Mutating a minibinder against alginate lyase 2

The site on alginate lyase 2 from Eurotiales posed a problem in β-sheet chemistry. Its strand edges offered backbone hydrogen bonds, but a partner also had to accommodate the hydrophobic side chains between them and the polar and acidic groups around them.

Target sequence, possibly a single domain: MTVELTVPEADDGDYGTVIGQVFSAEYSKPVVELYYKPSGDIYMGVEQTTTGGDTDFNLVGNIPEGTKFTYELGYSNDVLSFSLNGGTKQTFDTSQLGYPDSYFKVGDYNQGTNDYSKVDINSITIVHE

Starting binder, 67 residues: MSELTVTRAEADPDGRRRLAVLDDRGREIAVLDPDSEAEVTVAGVRYRVRYRDPRGRPSWIEFRRLR

Here is the predicted structure of the unmutated complex.
């Protein structure tokens, strides 16, 4: 999944706004959540269990607020991957989850009930090989 | 290879965002109203695209391959 977007205003929670996910179709929980912080830091939150409550947060880049960027979030051939602006792919193991059948979610997800964020999504491209 | 693109469409009369679903040639094959879904086929691959735009909450889009 490739997304072109701007984050004019990120959630000021611990890891900011969720701007993309890989979601398990087998147990109805996230495999990974992609976080965007007000600092422009981007984290891959890789779930360590099928029941939740154990997330491995990996810093994967920085894009300042209001700057247009592109990310690729992939789950192909049991390999979880991320790249930023066509850069080098980073890969993440999901063997702890049993390589679940999964699908993509994209949108502006707030953390907490009192935070404000804005995500301006230009386009979303899904590719299956 | 199957490629699907989602982009903005013209807003509805109430100013709510609609989404265009494009095939691998850039042809519009569906338009999604807020809180709707479509099933589309691109290069033999079936997809469900679900658009949620709840009032007072962030919107989201789901992409699922169908068998």
């Amino acid at each position: 999944m490739t997304v072109e977007l701007t984050v004019p205003e990120a959630d000021d929670g611990d890891y900011g706004t969720v701007i993309g996910q890989v979601f398990s179709a087998e147990y109805s929980k996230p495999v990974v959540e992609l976080y965007y912080k007000p600092s422009g830091d981007i984290y891959m939150g890789v779930e360590q269990t099928t029941t939740g409550g154990d997330t491995d947060f990996n810093l994967v880049g920085n894009i300042p607020e209001g700057t247009k960027f592109t990310y690729e979030l992939g789950y192909s051939n049991d390999v979880l991957s991320f790249s930023l602006n066509g850069g080098t792919k980073q890969t993440f193991d999901t063997s702890q989850l049993g390589y679940p059948d999964s699908y993509f979610k994209v949108g502006d997800y707030n953390q907490g009930t009192n935070d404000y964020s804005k995500v301006d999504i230009n386009s979303i491209t899904i590719v299956h090989e | 290879m199957s490629e699907l693109t989602v982009t903005r469409a013209e807003a509805d009369p109430d100013g709510r965002r609609r989404l265009a679903v494009l095939d691998d040639r850039g042809r519009e094959i569906a338009v999604l109203d807020p809180d709707s879904e479509a099933e589309v086929t691109v290069a033999g691959v079936r997809y469900r695209v679900r658009y949620r735009d709840p009032r007072g909450r962030p919107s989201w889009i789901e992409f699922r391959r169908l068998r």

The binder's first strand paired with the target strand spanning I124 to H128, and its sixth strand with the target stretch from F104 to D108. All structures and effects on binding were computed, and none was measured. Each mutant was compared with the parent, meaning the best design up to that point. Mutations always refer to the binder.

L4→V shortened a first-strand residue whose backbone hydrogen-bonded to target I126. The modelled interface deteriorated. V4 kept that bond, but binder R8 lost its hydrogen bonds to target I121 and N122, and binder Y47 left target H128. Despite some new packing by the sixth strand, valine may have shifted how the first strand sat.

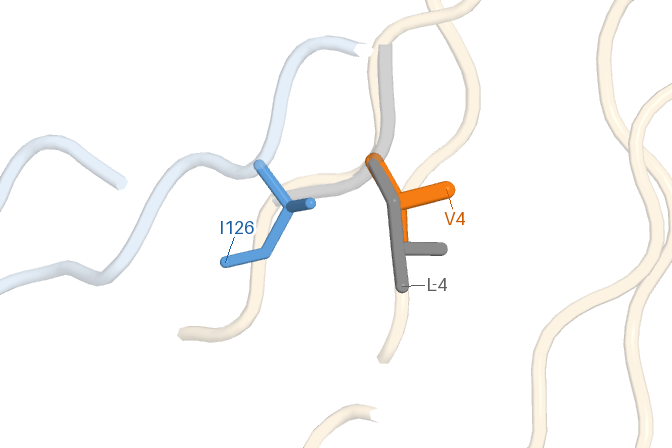
L4→V beside target I126, with the old side chain gray, the new one orange and target residues blue. Here and below, any dashes link polar atoms that lie close in one sampled model; the text follows the consensus of the predictions, so the two can differ.

A38→I/P58→Q/R64→E combined a fourth-strand position with no steady target contact and two on the sixth strand, where P58 lay against target D108 and R64 against target Y103. The modelled interface was essentially unchanged. Q58 now touched target Y109, E64 stayed on Y103, and I38 made no lasting contact. Opposing effects could have cancelled.

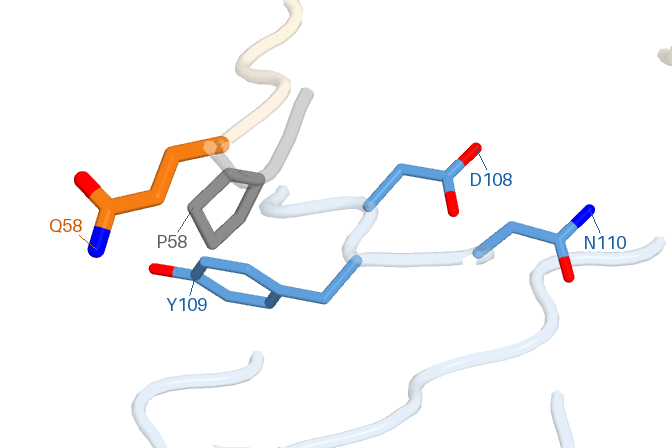
P58→Q with target D108, Y109 and N110.

F63→L replaced a sixth-strand ring that rested on target I124 and I126, at a position whose backbone paired with target F104. The modelled interface improved, and this mutant became the parent. Leucine kept those contacts, while binder I61 reached target I124 and binder R64 formed a salt bridge with target D101. Binder Y47 and E62 lost their contact with target H128 and salt bridge with target K105, respectively. The smaller hydrophobic side chain probably let the strand settle more comfortably.

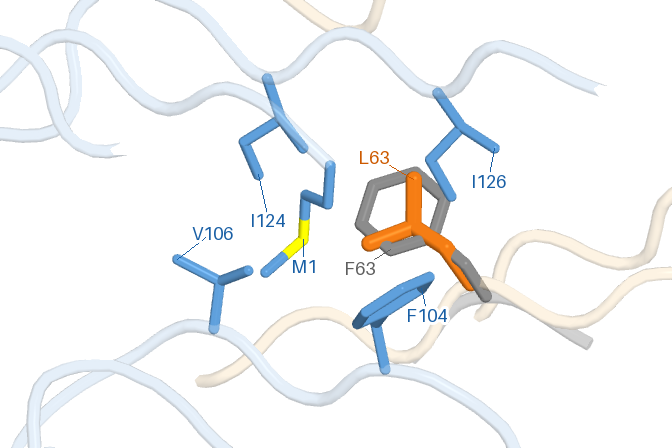
F63→L among target M1, F104, V106, I124 and I126.

E62→D shortened the neighbouring acid, which lay across target Y103 and K105. It made no appreciable difference to the modelled interface. D62 still touched Y103 and traded packing on K105 for a salt bridge, apparently an even exchange. The parent kept E62.

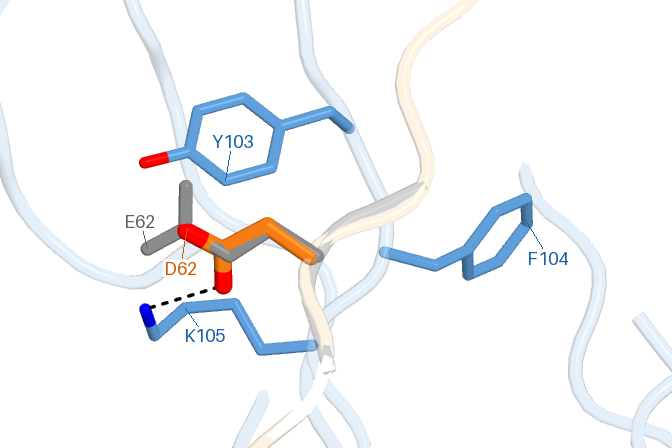
E62→D with target Y103, F104 and K105.

P58→E removed the proline that touched target D108 at the start of the sixth strand. The modelled interface improved, and E58 was carried forward. It lay against target Y109, and binder R57 gained hydrogen bonds to the backbone of target N110 and G112. Removing proline's constraint may have helped R57 reach this loop. That was unlikely to be the whole explanation, since Q58 had brought no net gain, albeit alongside other mutations.

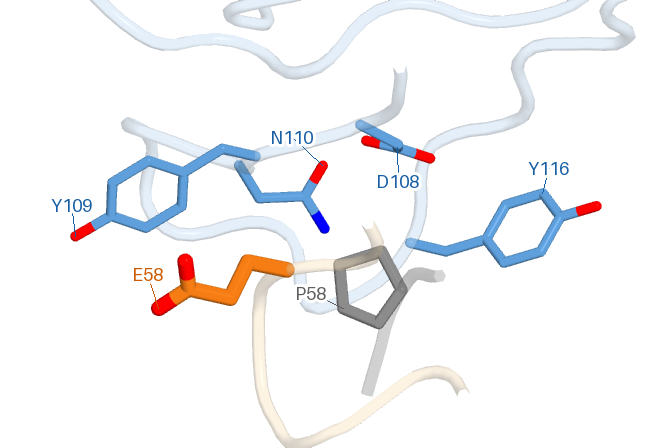
P58→E with target D108, Y109, N110 and Y116.

E62→D was tried again in this parent, where E62 touched target Y103 and K105 and once more formed a salt bridge with the lysine. The modelled interface held level. Aspartate kept the salt bridge and the Y103 contact, suggesting that either acid could serve.

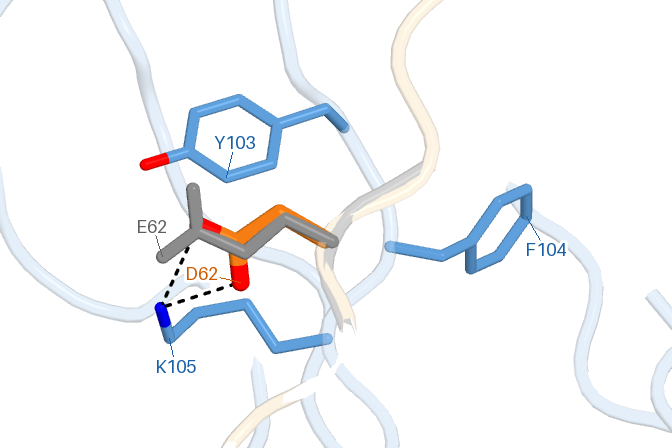
E62→D beside target Y103, F104 and K105.

M1→L/E3→R/S59→T altered both pairing strands and the N-terminus. Binder M1 had touched target V127 and E129, E3 had lain on target T125 and V127, and S59 had paired through its backbone with target D108. The modelled interface improved, and all three mutations entered the parent. Each new residue kept the same partners, so the contacts did not explain the gain, and this mutant alone could not assign it to any one mutation.

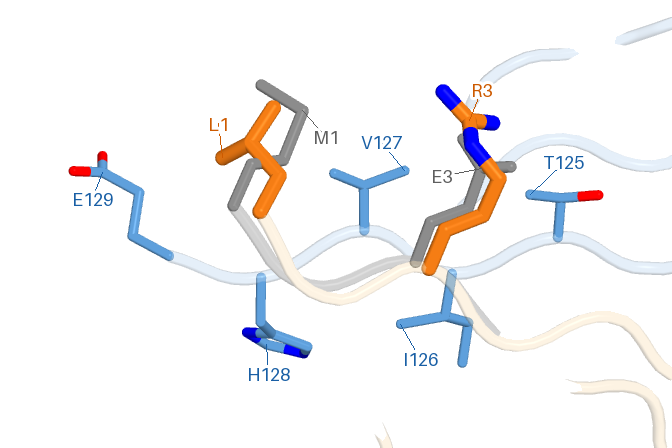
M1→L and E3→R along target T125 to E129.

I61→Y put an aromatic ring at a sixth-strand position that paired with target V106 and packed against target I124. The modelled interface deteriorated sharply. Y61 kept both contacts and also reached target I121, but binder R57 lost its backbone pairing with target N110. A large ring with a polar tip probably fitted poorly in this hydrophobic space and displaced the nearby backbone.

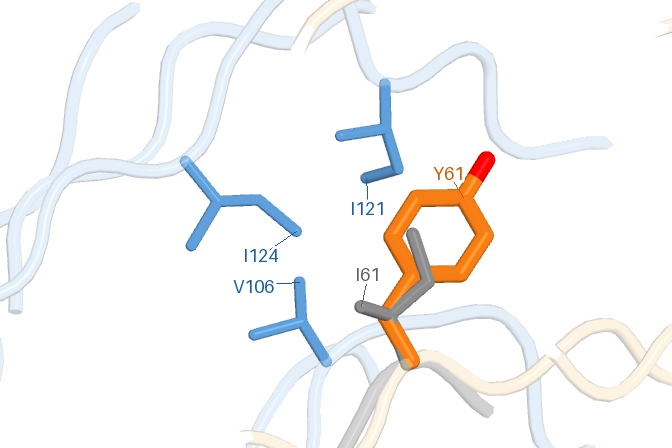
I61→Y with target V106, I121 and I124.

R57→V/R65→K/R67→L replaced three arginines. In the parent, the loop residue R57 hydrogen-bonded to target N110, G112 and N114 and formed a salt bridge with target D115. R65 rested on target H128, and the terminal R67 paired with the charge of target D101. The modelled interface deteriorated. K65 stayed on H128, but neither V57 nor L67 held any steady contact. The lost polar interactions were the likely cost, though their shares could not be separated.

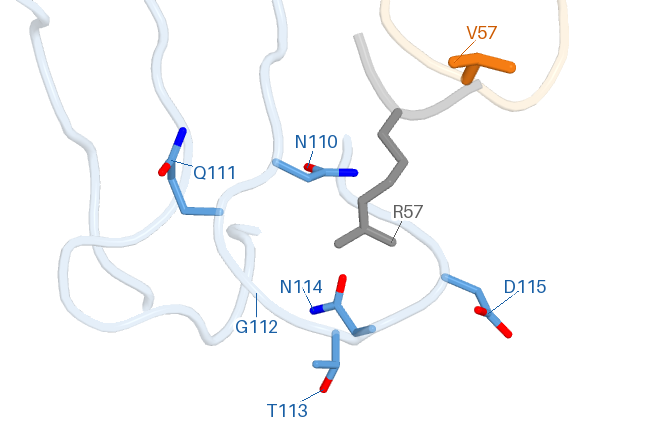
R57→V beside the target loop from N110 to D115.

R57→S changed only the arginine that engaged target N110, G112, N114 and D115. A large deterioration of the modelled interface followed. Serine made no lasting contact, and even the backbone pairing with N110 disappeared. Arginine's reach, positive charge and hydrogen-bond donors seemed to suit a loop rich in carbonyl groups and ending in an aspartate.

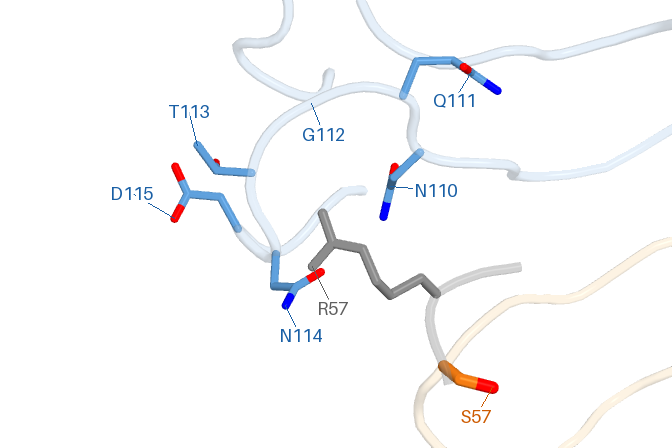
R57→S beside target residues N110 to D115.

L1→Q/L4→V/E62→R changed the terminal leucine touching target V127 and E129, the leucine paired with target I126, and the glutamate lying on target Y103 and K105. The modelled interface deteriorated markedly. Q1 hydrogen-bonded to E129 and R62 to Y103, but R62 also brought a positive charge close to K105. Repulsion plausibly added to the cost of V4, which had already been unfavorable alone.

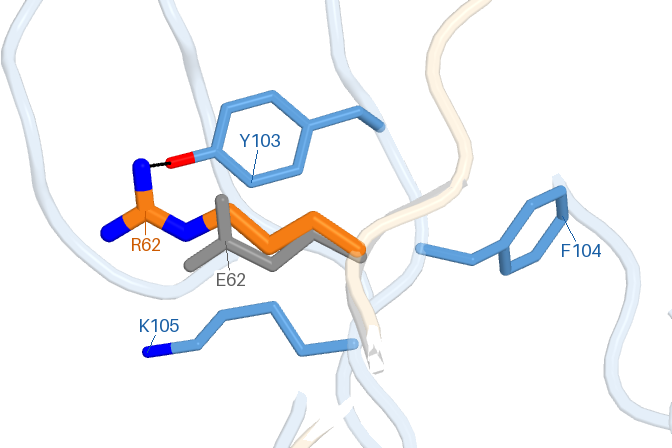
E62→R with target Y103, F104 and K105.

R3→E restored the original glutamate where arginine lay across target T125 and V127. The modelled interface deteriorated, which suggested that R3 had contributed to the earlier gain from M1→L/E3→R/S59→T. E3 touched the same residues, so the contacts offered no explanation. A positive charge may simply have suited this acidic target better.

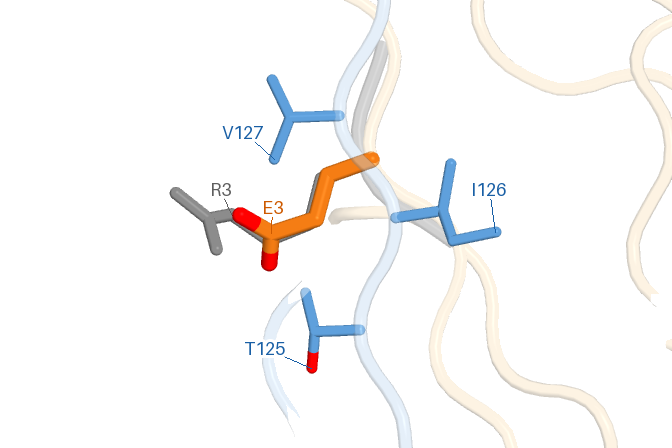
R3→E over target T125, I126 and V127.

L1→D placed an acid at the N-terminus, where leucine touched target V127 and E129. The modelled interface stayed about the same. D1 kept both partners, while binder V45 and R65 gained packing and a hydrogen bond, respectively, with target H128. The end of the chain appeared tolerant of quite different chemistry, and the parent retained L1.

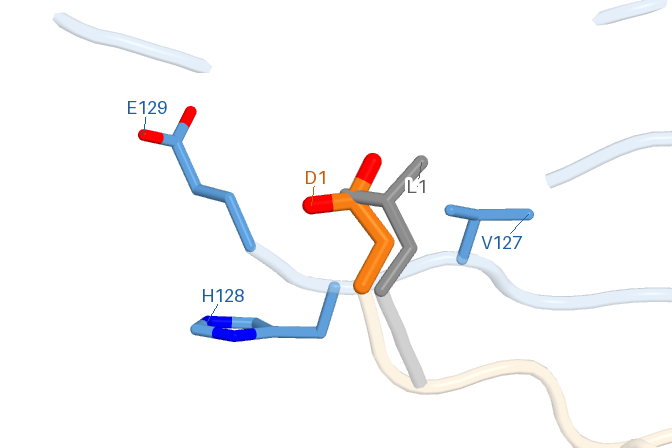
L1→D near target V127, H128 and E129.

Y47→L removed a fifth-strand ring that, in this parent, leaned on target H128. The modelled interface deteriorated substantially. L47 scarcely reached the histidine, and binder L63 lost contact with target I124. Binder V45 and V6 gained contacts with H128 and I124 without making up the loss. Tyrosine probably provided a broad face for the histidine and may also have supported neighbouring binder side chains.

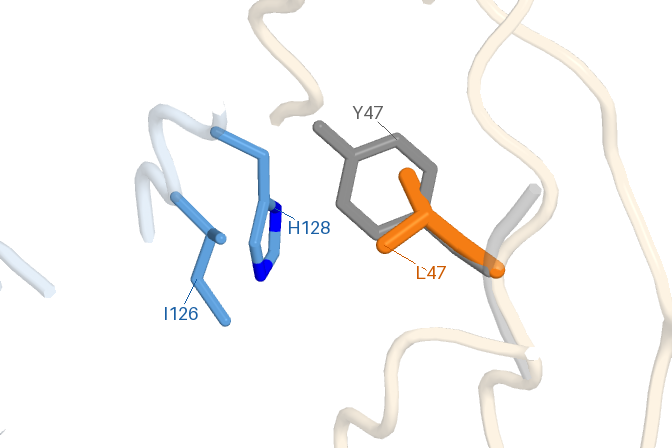
Y47→L with target I126 and H128.

V45→I enlarged another fifth-strand residue, one that only grazed target H128 and E129. No real change appeared in the modelled interface, and V45 stayed. Isoleucine did pack against H128, but extra contact at this margin seemed to be worth little.

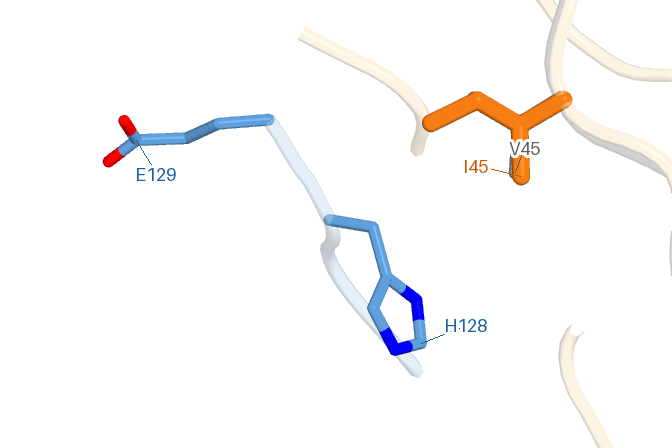
V45→I near target H128 and E129.

R8→T/Y47→N/W60→Y replaced the arginine hydrogen-bonded to target N122, the tyrosine on target H128, and a sixth-strand tryptophan. That tryptophan spread over target V18, G20, Q21, K105, V106, G107 and Y109. The modelled interface deteriorated severely. N47 hydrogen-bonded to H128, but T8 only brushed target I121 and N122, and Y60 hardly met V106 and G107. Losing the broad indole surface was probably costly, although removing Y47 had been damaging by itself.

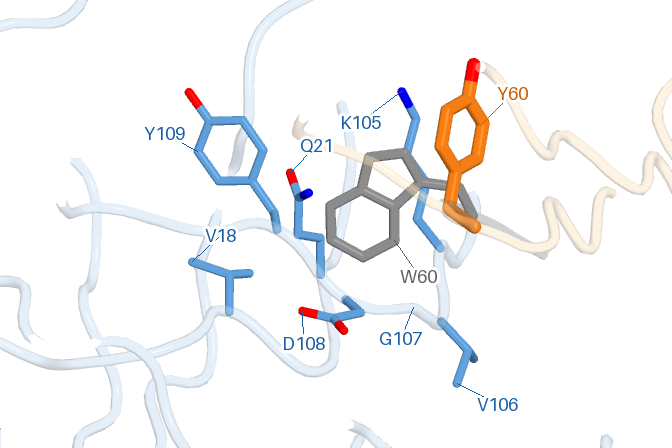
W60→Y with target V18, Q21 and K105 to Y109.

R57→Y/E62→D/R67→M changed the arginine holding the target loop from N110 to D115, the glutamate on target Y103 and K105, and the arginine paired with target D101. The modelled interface deteriorated. Y57 only packed against D115, M67 made no steady contact, and D62 formed a salt bridge with K105. A new salt bridge between binder R17 and target D120 did not compensate. Because E62→D had been neutral, the lost arginines were the likelier cause.

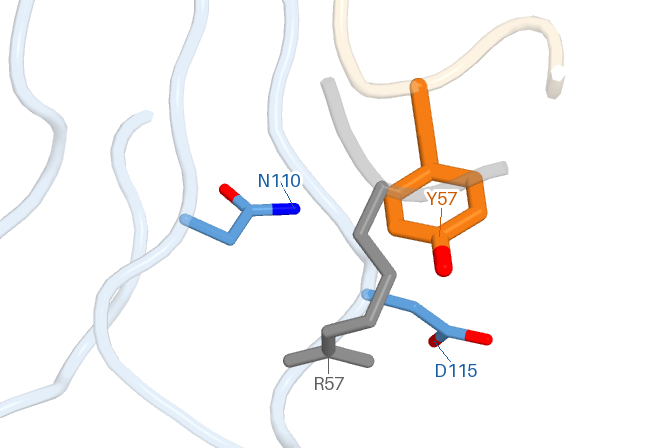
R57→Y with target N110 and D115, the old binder superimposed on the new pose.

L4→F/L63→F/R65→S changed the leucine paired with target I126, the leucine resting on target I124 and I126, and the arginine on target H128. There was a steep deterioration in the modelled interface. F4 packed on I126 and F63 additionally reached target M1, F104 and V106, while S65 largely withdrew from H128. Binder I61 lost target I124, and binder R64 lost its salt bridge with target D101. The rings may have crowded the space between the paired strands, consistent with the earlier preference for L63, though S65 could have shared the cost.

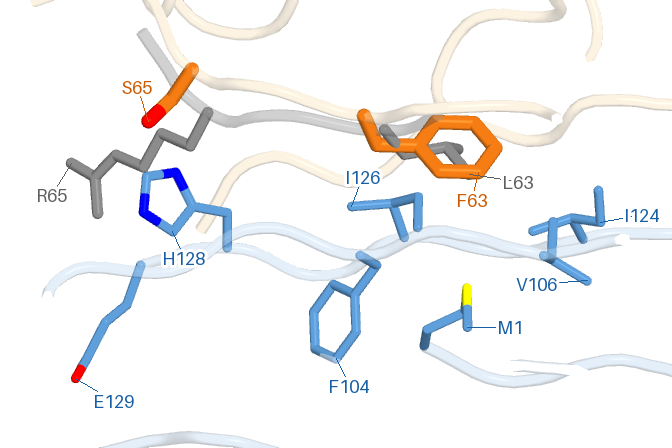
L63→F and R65→S with target M1, F104, V106, I124, I126, H128 and E129.

V6→M lengthened a first-strand residue whose backbone paired with target I124. The modelled interface deteriorated greatly. Methionine added packing on I124, but binder W60 lost target V18 and Q21, and binder R57 lost its salt bridge with target D115. The longer side chain may have acted as a wedge, loosening contacts well beyond its own position.

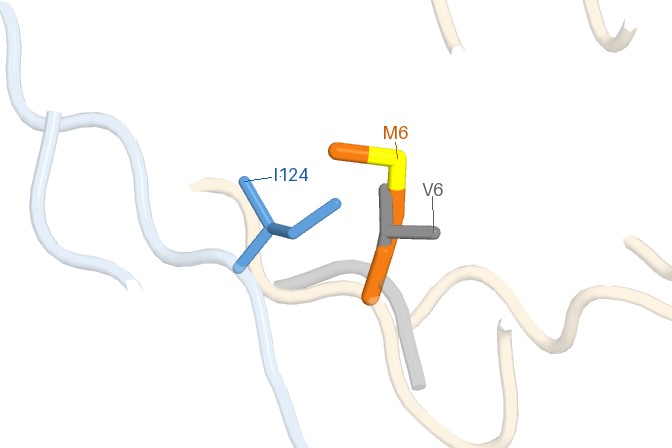
V6→M beside target I124.

The best design carried M1→L/E3→R/P58→E/S59→T/F63→L, and its confidently modelled interface was greatly improved over the start.

Its sequence: LSRLTVTRAEADPDGRRRLAVLDDRGREIAVLDPDSEAEVTVAGVRYRVRYRDPRGRETWIELRRLR

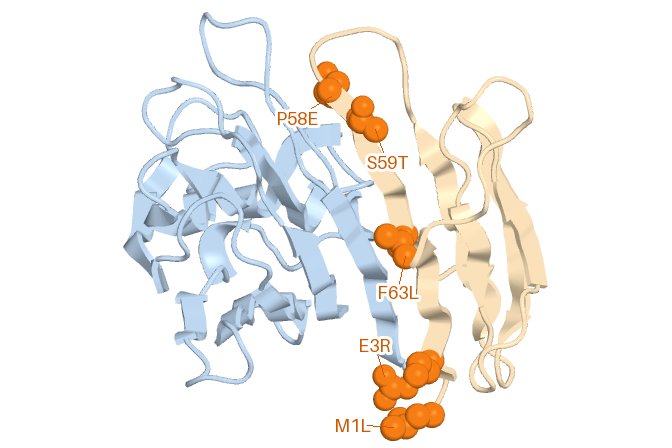
The whole final complex, with the target pale blue, the binder pale orange and side chains that differ from the start shown as orange spheres.

Overall, the predictions favored a binder that paired with both target strand edges, through positions 2, 4 and 6 on one side and 59, 61 and 63 on the other. Near target V106, I124 and I126 they favored modest aliphatic side chains: L4, V6, I61 and L63. Larger replacements there fared worse even when they added contacts, as did shortening L4. Aromatic bulk was better placed at Y47, against target H128, and probably at W60, which was only changed in combination.

Around that core, the predictions favored R57 for the target loop from N110 to D115, glutamate over proline at 58, and arginine over glutamate at 3. Either acid served at 62 beside target K105, where a positive charge looked best avoided. Binder R64 and R67 complemented target D101, although neither was tested alone, while positions 1 and 45 tolerated change. The clearest things to avoid were crowding the hydrophobic space between the paired strands and giving up R57 or Y47.